The target was a translation elongation factor EFTu-like domain-containing protein from Nocardia, possibly a single domain of it.

Target sequence: MTEVNFTVTDVFDIQTRDGLLVAGQLVSGEITAGDVLRNATTGKPVTVLGVEFHSSREPGRFTLIIDRRDHAHIQVGQHLEGPR

Starting minibinder, 94 residues: SEKELEELKKEALKLIENDPSKNIAKVAFILIEIADEFPGEKGIKIFRELLRKFLKKLPDEDDIKYFRMRLTVALSPETREKFGVDEIFEEAEQ

Computed backbone of the complex, before any changes:
């Protein structure tokens, strides 16, 4: 099992949506709803509520739906890492 | 096939007309599929037509932001340029 690494490319806070929308590129591993990731720089937790896929052609580029309470834990350009 | 492209167009138009704010993800997915599977002149024309129509039907700024986000995440910069995506969004802002 490869360690999760996800590079954040965009953060969208759209008030009418169900969570913080964090777009990016999966570098390694797999992410599923319910995972608790961490900011690779700060160690702060990031709770994944869901995953939105956009096409089958680029399966590693997708959007995470993140618990809004974790908004301060995420910035564009940062990496999110899997458990541990 | 050209038949598949016309079926995608028909489905998108129905979604655009009948409940646009609730169909953002579905319309975006169809547009992405058109861009992925029909990169020729006809596909580009239909993609741009649908994009313009949908933007006219989305009254809420948040809905437009969400729609743009889905296309931006899913389509490469090269594809967005080829299909005129950012050009069309900027037209709608004016």
């Amino acid at each position: 099992m490869t360690e999760v690494n996800f590079t954040v490319t965009d953060v969208f806070d759209i008030q009418t949506r169900d969570g913080l929308l964090v777009a990016g590129q999966l570098v390694s591993g797999e992410i599923t709803a319910g995972d608790v990731l961490r900011n690779a720089t700060t160690g702060k937790p990031v709770t994944v509520l869901g995953v939105e896929f956009h096409s089958s052609r680029e399966p590693g580029r997708f959007t995470l739906i993140i618990d809004r309470r974790d908004h301060a834990h995420i910035q564009v350009g940062q990496h999110l890492e899997g458990p541990r | 096939s050209e038949k598949e492209l016309e079926e995608l167009k028909k489905e998108a138009l129905k979604l655009i007309e009948n409940d646009p704010s609730k169909n953002i993800a579905k319309v975006a997915f169809i547009l992405i599929e058109i861009a992925d599977e029909f990169p020729g002149e006809k596909g580009i024309k239909i993609f741009r037509e649908l994009l313009r129509k949908f933007l006219k039907k989305l009254p809420d700024e948040d809905d437009i932001k969400y729609f743009r986000m889905r296309l931006t995440v899913a389509l490469s910069p090269e594809t967005r340029e080829k299909f005129g995506v950012d050009e069309i969004f900027e037209e709608a802002e004016q």

Structures and outcomes alike were computed rather than measured, with each substitution's effect inferred from the predicted interface.

The site combined target strands, carrying F12, A23, E52 and R61, with loops carrying I14, T16, R17 and R57. Binder helix 4 made most of the starting contacts, through D62, K65, Y66, M69, R70 and V73. From helix 2, binder F29 rested on target H54 and binder D36 paired with target R57. Each variant altered the parent sequence, meaning the best binder up to that point.

## Variant 1: M69D+R70N

In helix 4, M69 lay against target F12, while R70 formed a salt bridge with target E52 and leaned on target H54. Introduced into the parent sequence, M69D+R70N produced a loss in predicted binding. The variant could not be placed reliably. A charge beside an aromatic ring and the removal of a salt bridge were both plausible costs.

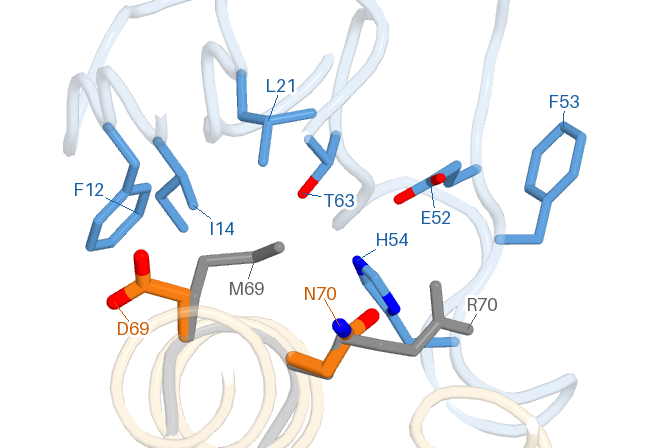
M69D+R70N overlaid on the parent's pose near target F12, E52 and H54, with old side chains gray, new ones orange and target residues blue. Here and below, any dashes link polar atoms that lie close in one sampled model; a bond that most other predictions lack is treated as absent in the text.

## Variant 2: D36N+A74T

D36 in helix 2 formed a salt bridge with target R57, and A74 in helix 4 grazed target H54. Given D36N+A74T, binding was expected to diminish. No dependable arrangement emerged. Asparagine may have given up the charge pair without offering anything in exchange, or the branched threonine may have suited the helix poorly.

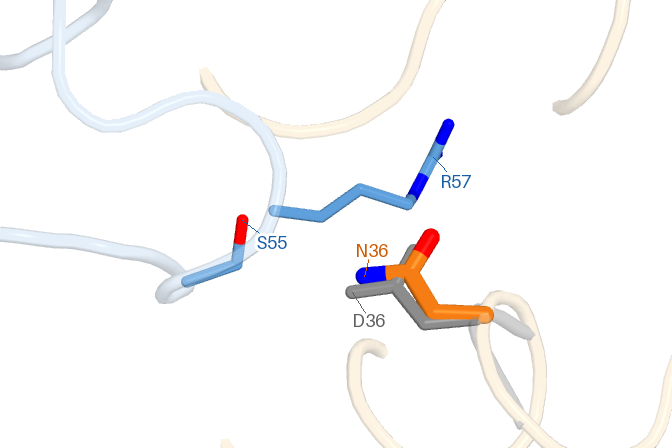
D36N overlaid on the parent's pose, beside target S55 and R57.

## Variant 3: I32L

I32 in helix 2 made only glancing contact with target H54 and S55. For the I32L variant, predicted affinity stayed about level, and the parent sequence was retained. The binder shifted, bringing L32 against target R57 and giving K65 a hydrogen bond to the backbone of target D13. Binder R70 and V73 came away from target H54, so gains and losses probably cancelled.

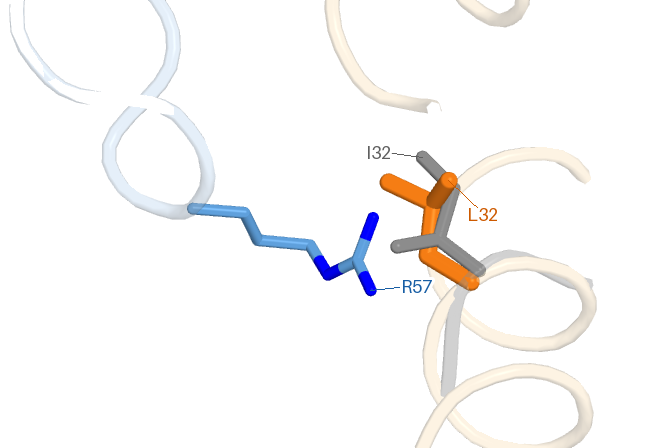
I32L beside target R57, with the parent overlaid on the variant's pose.

## Variant 4: A74S+L75F

Binder A74 brushed target H54, and L75, in the loop after helix 4, just reached target R61. With A74S+L75F, the prediction was that binding would be compromised. The complex was too uncertain to reveal whether the polar serine or the bulkier phenylalanine was responsible.

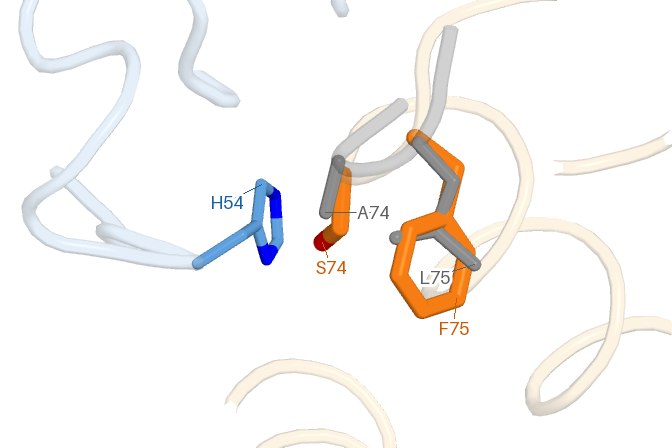
A74S+L75F overlaid on the parent's pose, beside target H54.

## Variant 5: R68Y+T72K

Neither R68 nor T72, both in helix 4, touched the target consistently. Modelling placed R68Y+T72K above the parent sequence, and both substitutions were carried forward. K72 formed a salt bridge with target D10, binder R70 gained a hydrogen bond to target H54, and Y68 found no lasting partner. A long cationic side chain reaching an acidic strand residue was the likeliest explanation, although K72 was not tested alone.

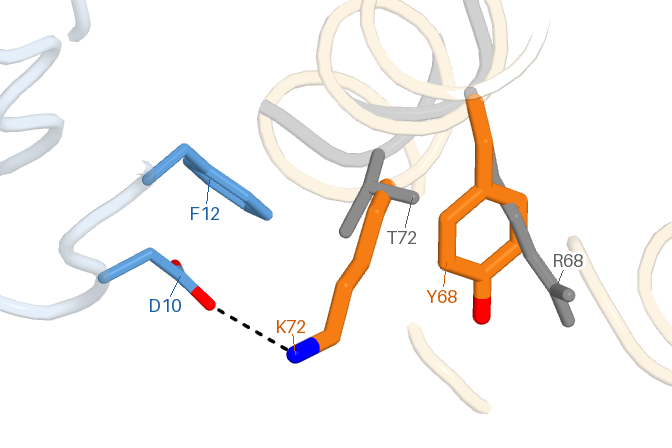
R68Y+T72K with target D10 and F12.

## Variant 6: F29H+D36Y

In helix 2, F29 rested on target H54 and S55, and D36 held its salt bridge with target R57. Adding F29H+D36Y produced a gain in predicted binding, and this variant became the parent sequence. H29 hydrogen-bonded to target S55 and Y36 lay against target R57. Binder M69 also reached target L21, while V73 traded contact with target A23 for target R61. An aromatic ring can pair well with arginine, which may have compensated for the salt bridge, but either substitution could have driven the gain.

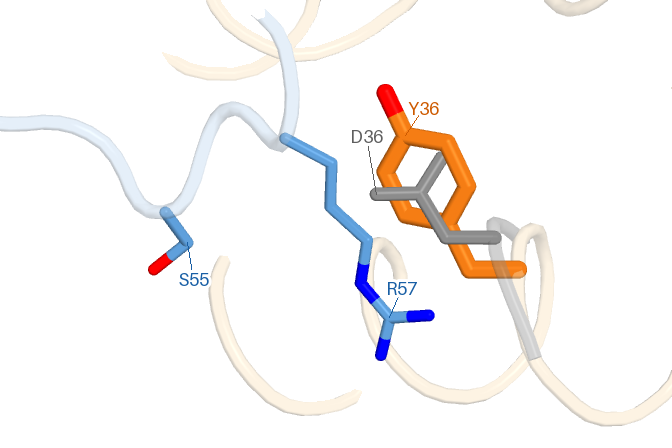
D36Y with target S55 and R57.

## Variant 7: A74P

A74, at the end of helix 4, now sat against target H54 and S56. Given A74P, expected binding was essentially unaltered, and the substitution was not kept. Proline still touched target H54. Binder Y36 gained a hydrogen bond to target E58 and R70 a salt bridge with target E52, while H29 lost its bond to target S55. Proline was perhaps tolerated because the helix was already ending.

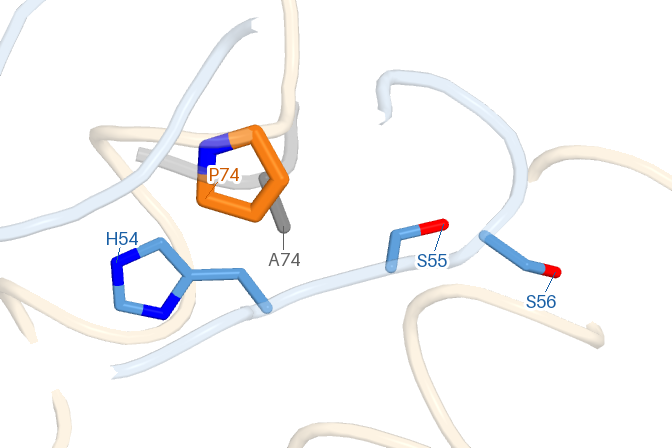
A74P with target H54, S55 and S56.

## Variant 8: Y66L

Y66 in helix 4 nestled among target I14, R17 and L21 and hydrogen-bonded to target E52. For the Y66L variant, predicted affinity fell sharply, and the binding mode became uncertain. Hydrophobicity alone seemed insufficient, since leucine lacks tyrosine's reach, flat ring and hydroxyl.

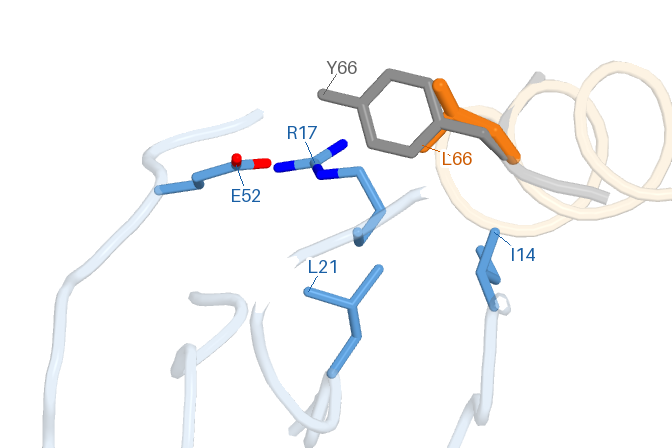
Y66L with target I14, R17, L21 and E52.

## Variant 9: M69E+R70H

Binder M69 contacted target F12, L21 and H54, and R70 also leaned on target H54. With M69E+R70H, binding was predicted to be severely compromised. No trustworthy placement was found. As with aspartate, a carboxylate at position 69 probably suited the nonpolar patch badly, though both acidic variants also removed R70.

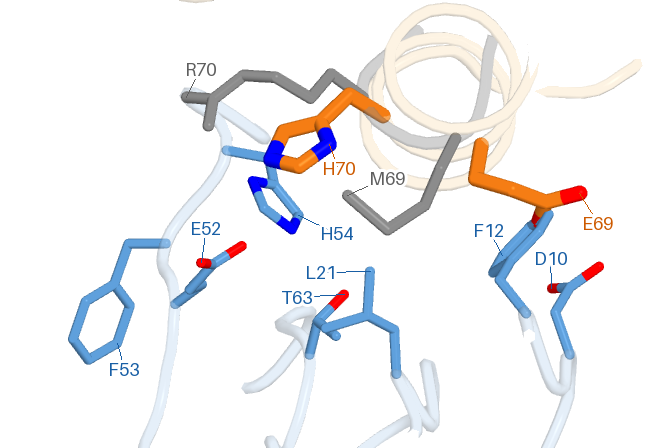
M69E+R70H overlaid on the parent's pose, near target F12, L21, E52 and H54.

## Variant 10: I32L+Y36H

In helix 2, I32 lay against target S55 and Y36 against target R57. The computed ranking put I32L+Y36H far below the parent sequence. H36 still met target R57, but L32 only skimmed target H54, and binder M69 left target L21. The earlier neutrality of I32L cast suspicion on the smaller ring at position 36, but that result came from a different parent.

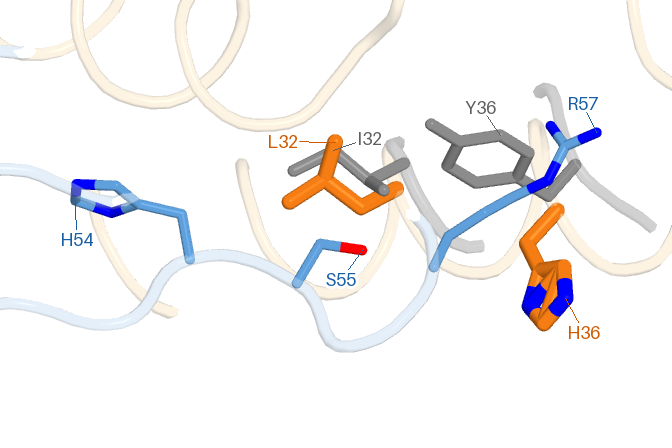
I32L+Y36H with target H54, S55 and R57.

## Variant 11: K65Y

K65 in helix 4 lay alongside target I14. Introduced alone, K65Y produced a large loss in predicted binding and left the binder without a well-defined position. Lysine's slim, flexible chain may have fitted against this target loop in a way that a rigid ring could not.

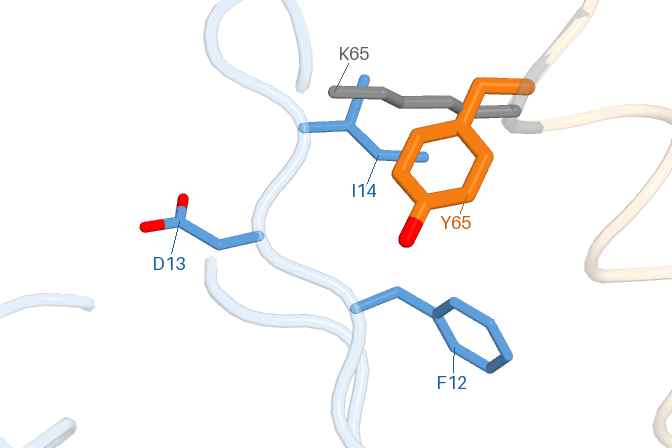
K65Y with target F12, D13 and I14.

## Variant 12: Y66Q

Binder Y66 touched target I14, R17 and L21 and bonded to target E52. Given Y66Q, binding was expected to be greatly diminished, and no convincing complex formed. Glutamine can hydrogen-bond, but it presumably could not also supply the ring's broad contact surface.

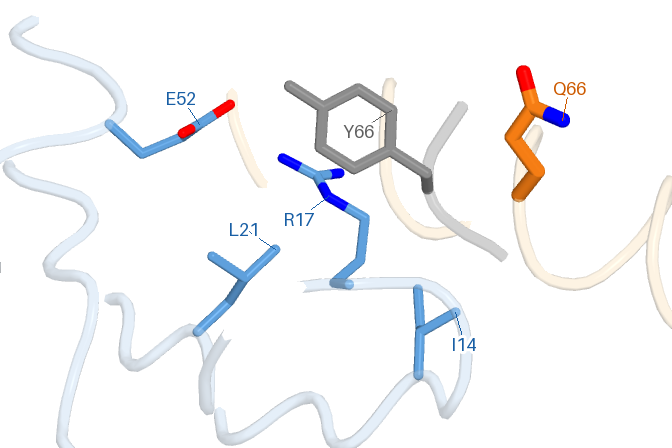
Y66Q with target I14, R17, L21 and E52.

## Variant 13: Y66D+R70L

This pair replaced the same tyrosine along with R70, which rested on target H54. For the Y66D+R70L variant, computed affinity dropped steeply, and the contacts could not be assigned. Aspartate removed the ring and probably brought a like charge near target E52. That reading agreed with the other substitutions at position 66, leaving the effect of R70L unknown.

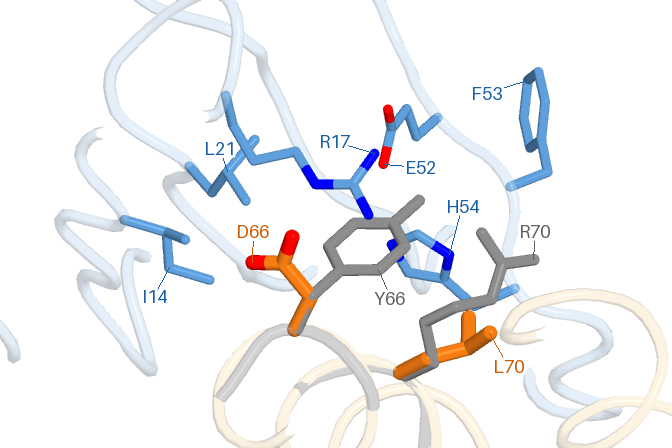
Y66D+R70L overlaid on the parent's pose, near target I14, R17, L21, E52 and H54.

## Variant 14: E37D

E37 in helix 2 formed a salt bridge with target R57. With E37D, binding was predicted to improve greatly, and the variant became the parent sequence. D37 kept the salt bridge. Binder Y36 now touched and hydrogen-bonded to target E58, and Y66 settled against target E52, while H29 and I32 lost their contacts with target S55 and M69 left target L21. Shortening the acid by one methylene may have reseated helix 2 against the target loop.

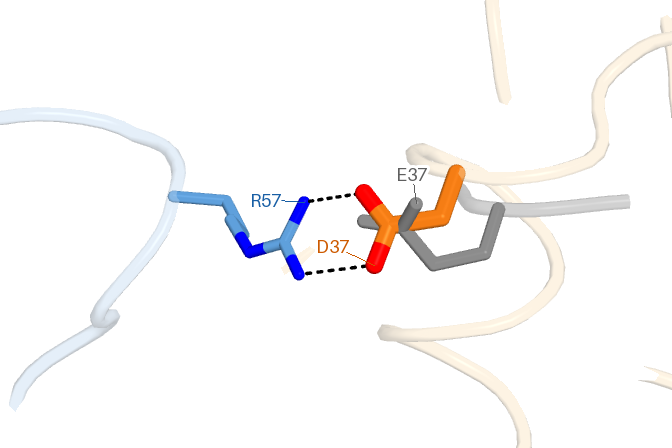
E37D with target R57.

## Variant 15: S76P

S76, in the loop after helix 4, lightly touched target E58. Modelling placed S76P far below the parent sequence. Proline's own contact was just as faint, but binder R70, V73 and A74 all left target F53, and M69 and R70 moved onto target H54. A more constrained loop may have altered how the end of the helix lay on the strand.

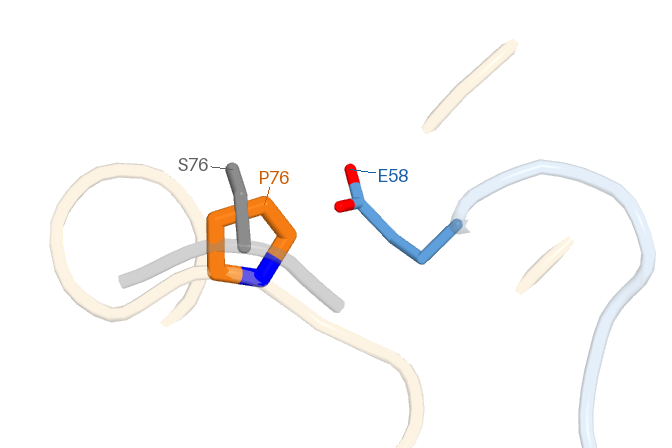
S76P with target E58.

## Variant 16: L13E+E90K

Binder L13 in helix 1 and E90 in helix 6 had no persistent contact with the target. Together, L13E+E90K produced a large loss in predicted binding. Neither new residue engaged the target, and the scattered contact changes elsewhere did not explain the result. Replacing a leucine with a charged residue may have disturbed the binder's own fold.

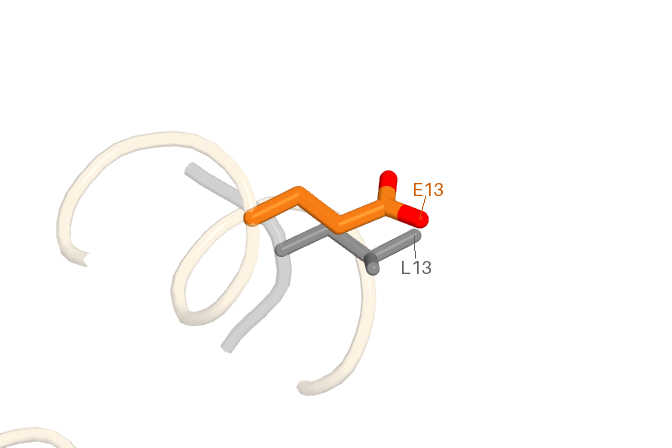
L13E, with no target residue close enough to be drawn.

## Variant 17: M69Y+K72T

Binder M69 lay against target F12 and T63, and K72 formed a salt bridge with target D10. Given M69Y+K72T, expected binding was much diminished. Y69 nevertheless touched target F12 and L21 and hydrogen-bonded to target E52, H54 and T63. T72 met target F12, but the salt bridge was gone, and binder R70 and V73 left target F53. The tyrosine's added contacts apparently did not offset these losses, although neither substitution was isolated.

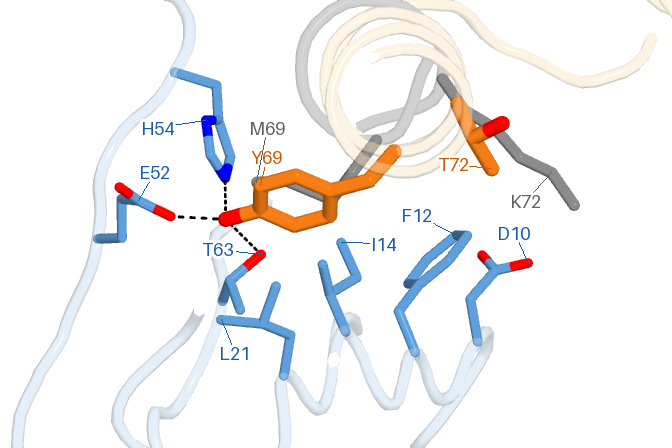
M69Y+K72T near target D10, F12, L21, E52, H54 and T63.

## The resulting design and the target's preferences

The best design was variant 14, which carried F29H+D36Y+E37D+R68Y+T72K. It was predicted to bind far better than the starting sequence, with a confidently modelled interface.

Final sequence: SEKELEELKKEALKLIENDPSKNIAKVAHILIEIAYDFPGEKGIKIFRELLRKFLKKLPDEDDIKYFYMRLKVALSPETREKFGVDEIFEEAEQ

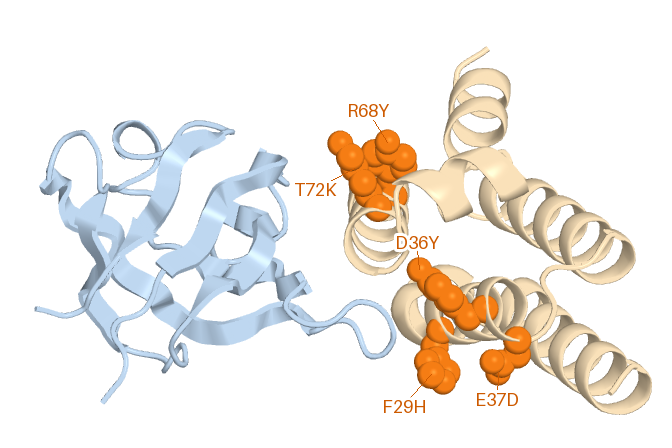
The final complex, with the target pale blue, the binder pale orange and side chains that differ from the start as orange spheres.

The predictions favored an interface carried by binder helix 4. The clearest preference was tyrosine at position 66, with its ring among target I14, R17 and L21 and a hydrogen bond to target E52. They also favored a flexible lysine at 65 beside target I14 and, on evidence from paired substitutions, methionine at 69 against target F12 and T63 and lysine at 72 opposite target D10. Binder R70, V73 and A74 covered target F53. Binder D62 hydrogen-bonded to target T16 and V73 made a backbone hydrogen bond to target R61, but neither position was varied.

On helix 2, the preferred partners for target R57 and E58 were tyrosine at 36 and the shorter acid, aspartate, at 37. E37D was the only gain traced to a single substitution.

The predictions disfavored leucine or glutamine at 66, tyrosine at 65 and proline at 76. Pairs that put an acid at 13, 66 or 69, histidine at 36, or tyrosine at 69 with threonine at 72 also fared poorly. Added contacts did not ensure better predicted binding, and both variants that drew helix 4 away from target F53 fell far behind.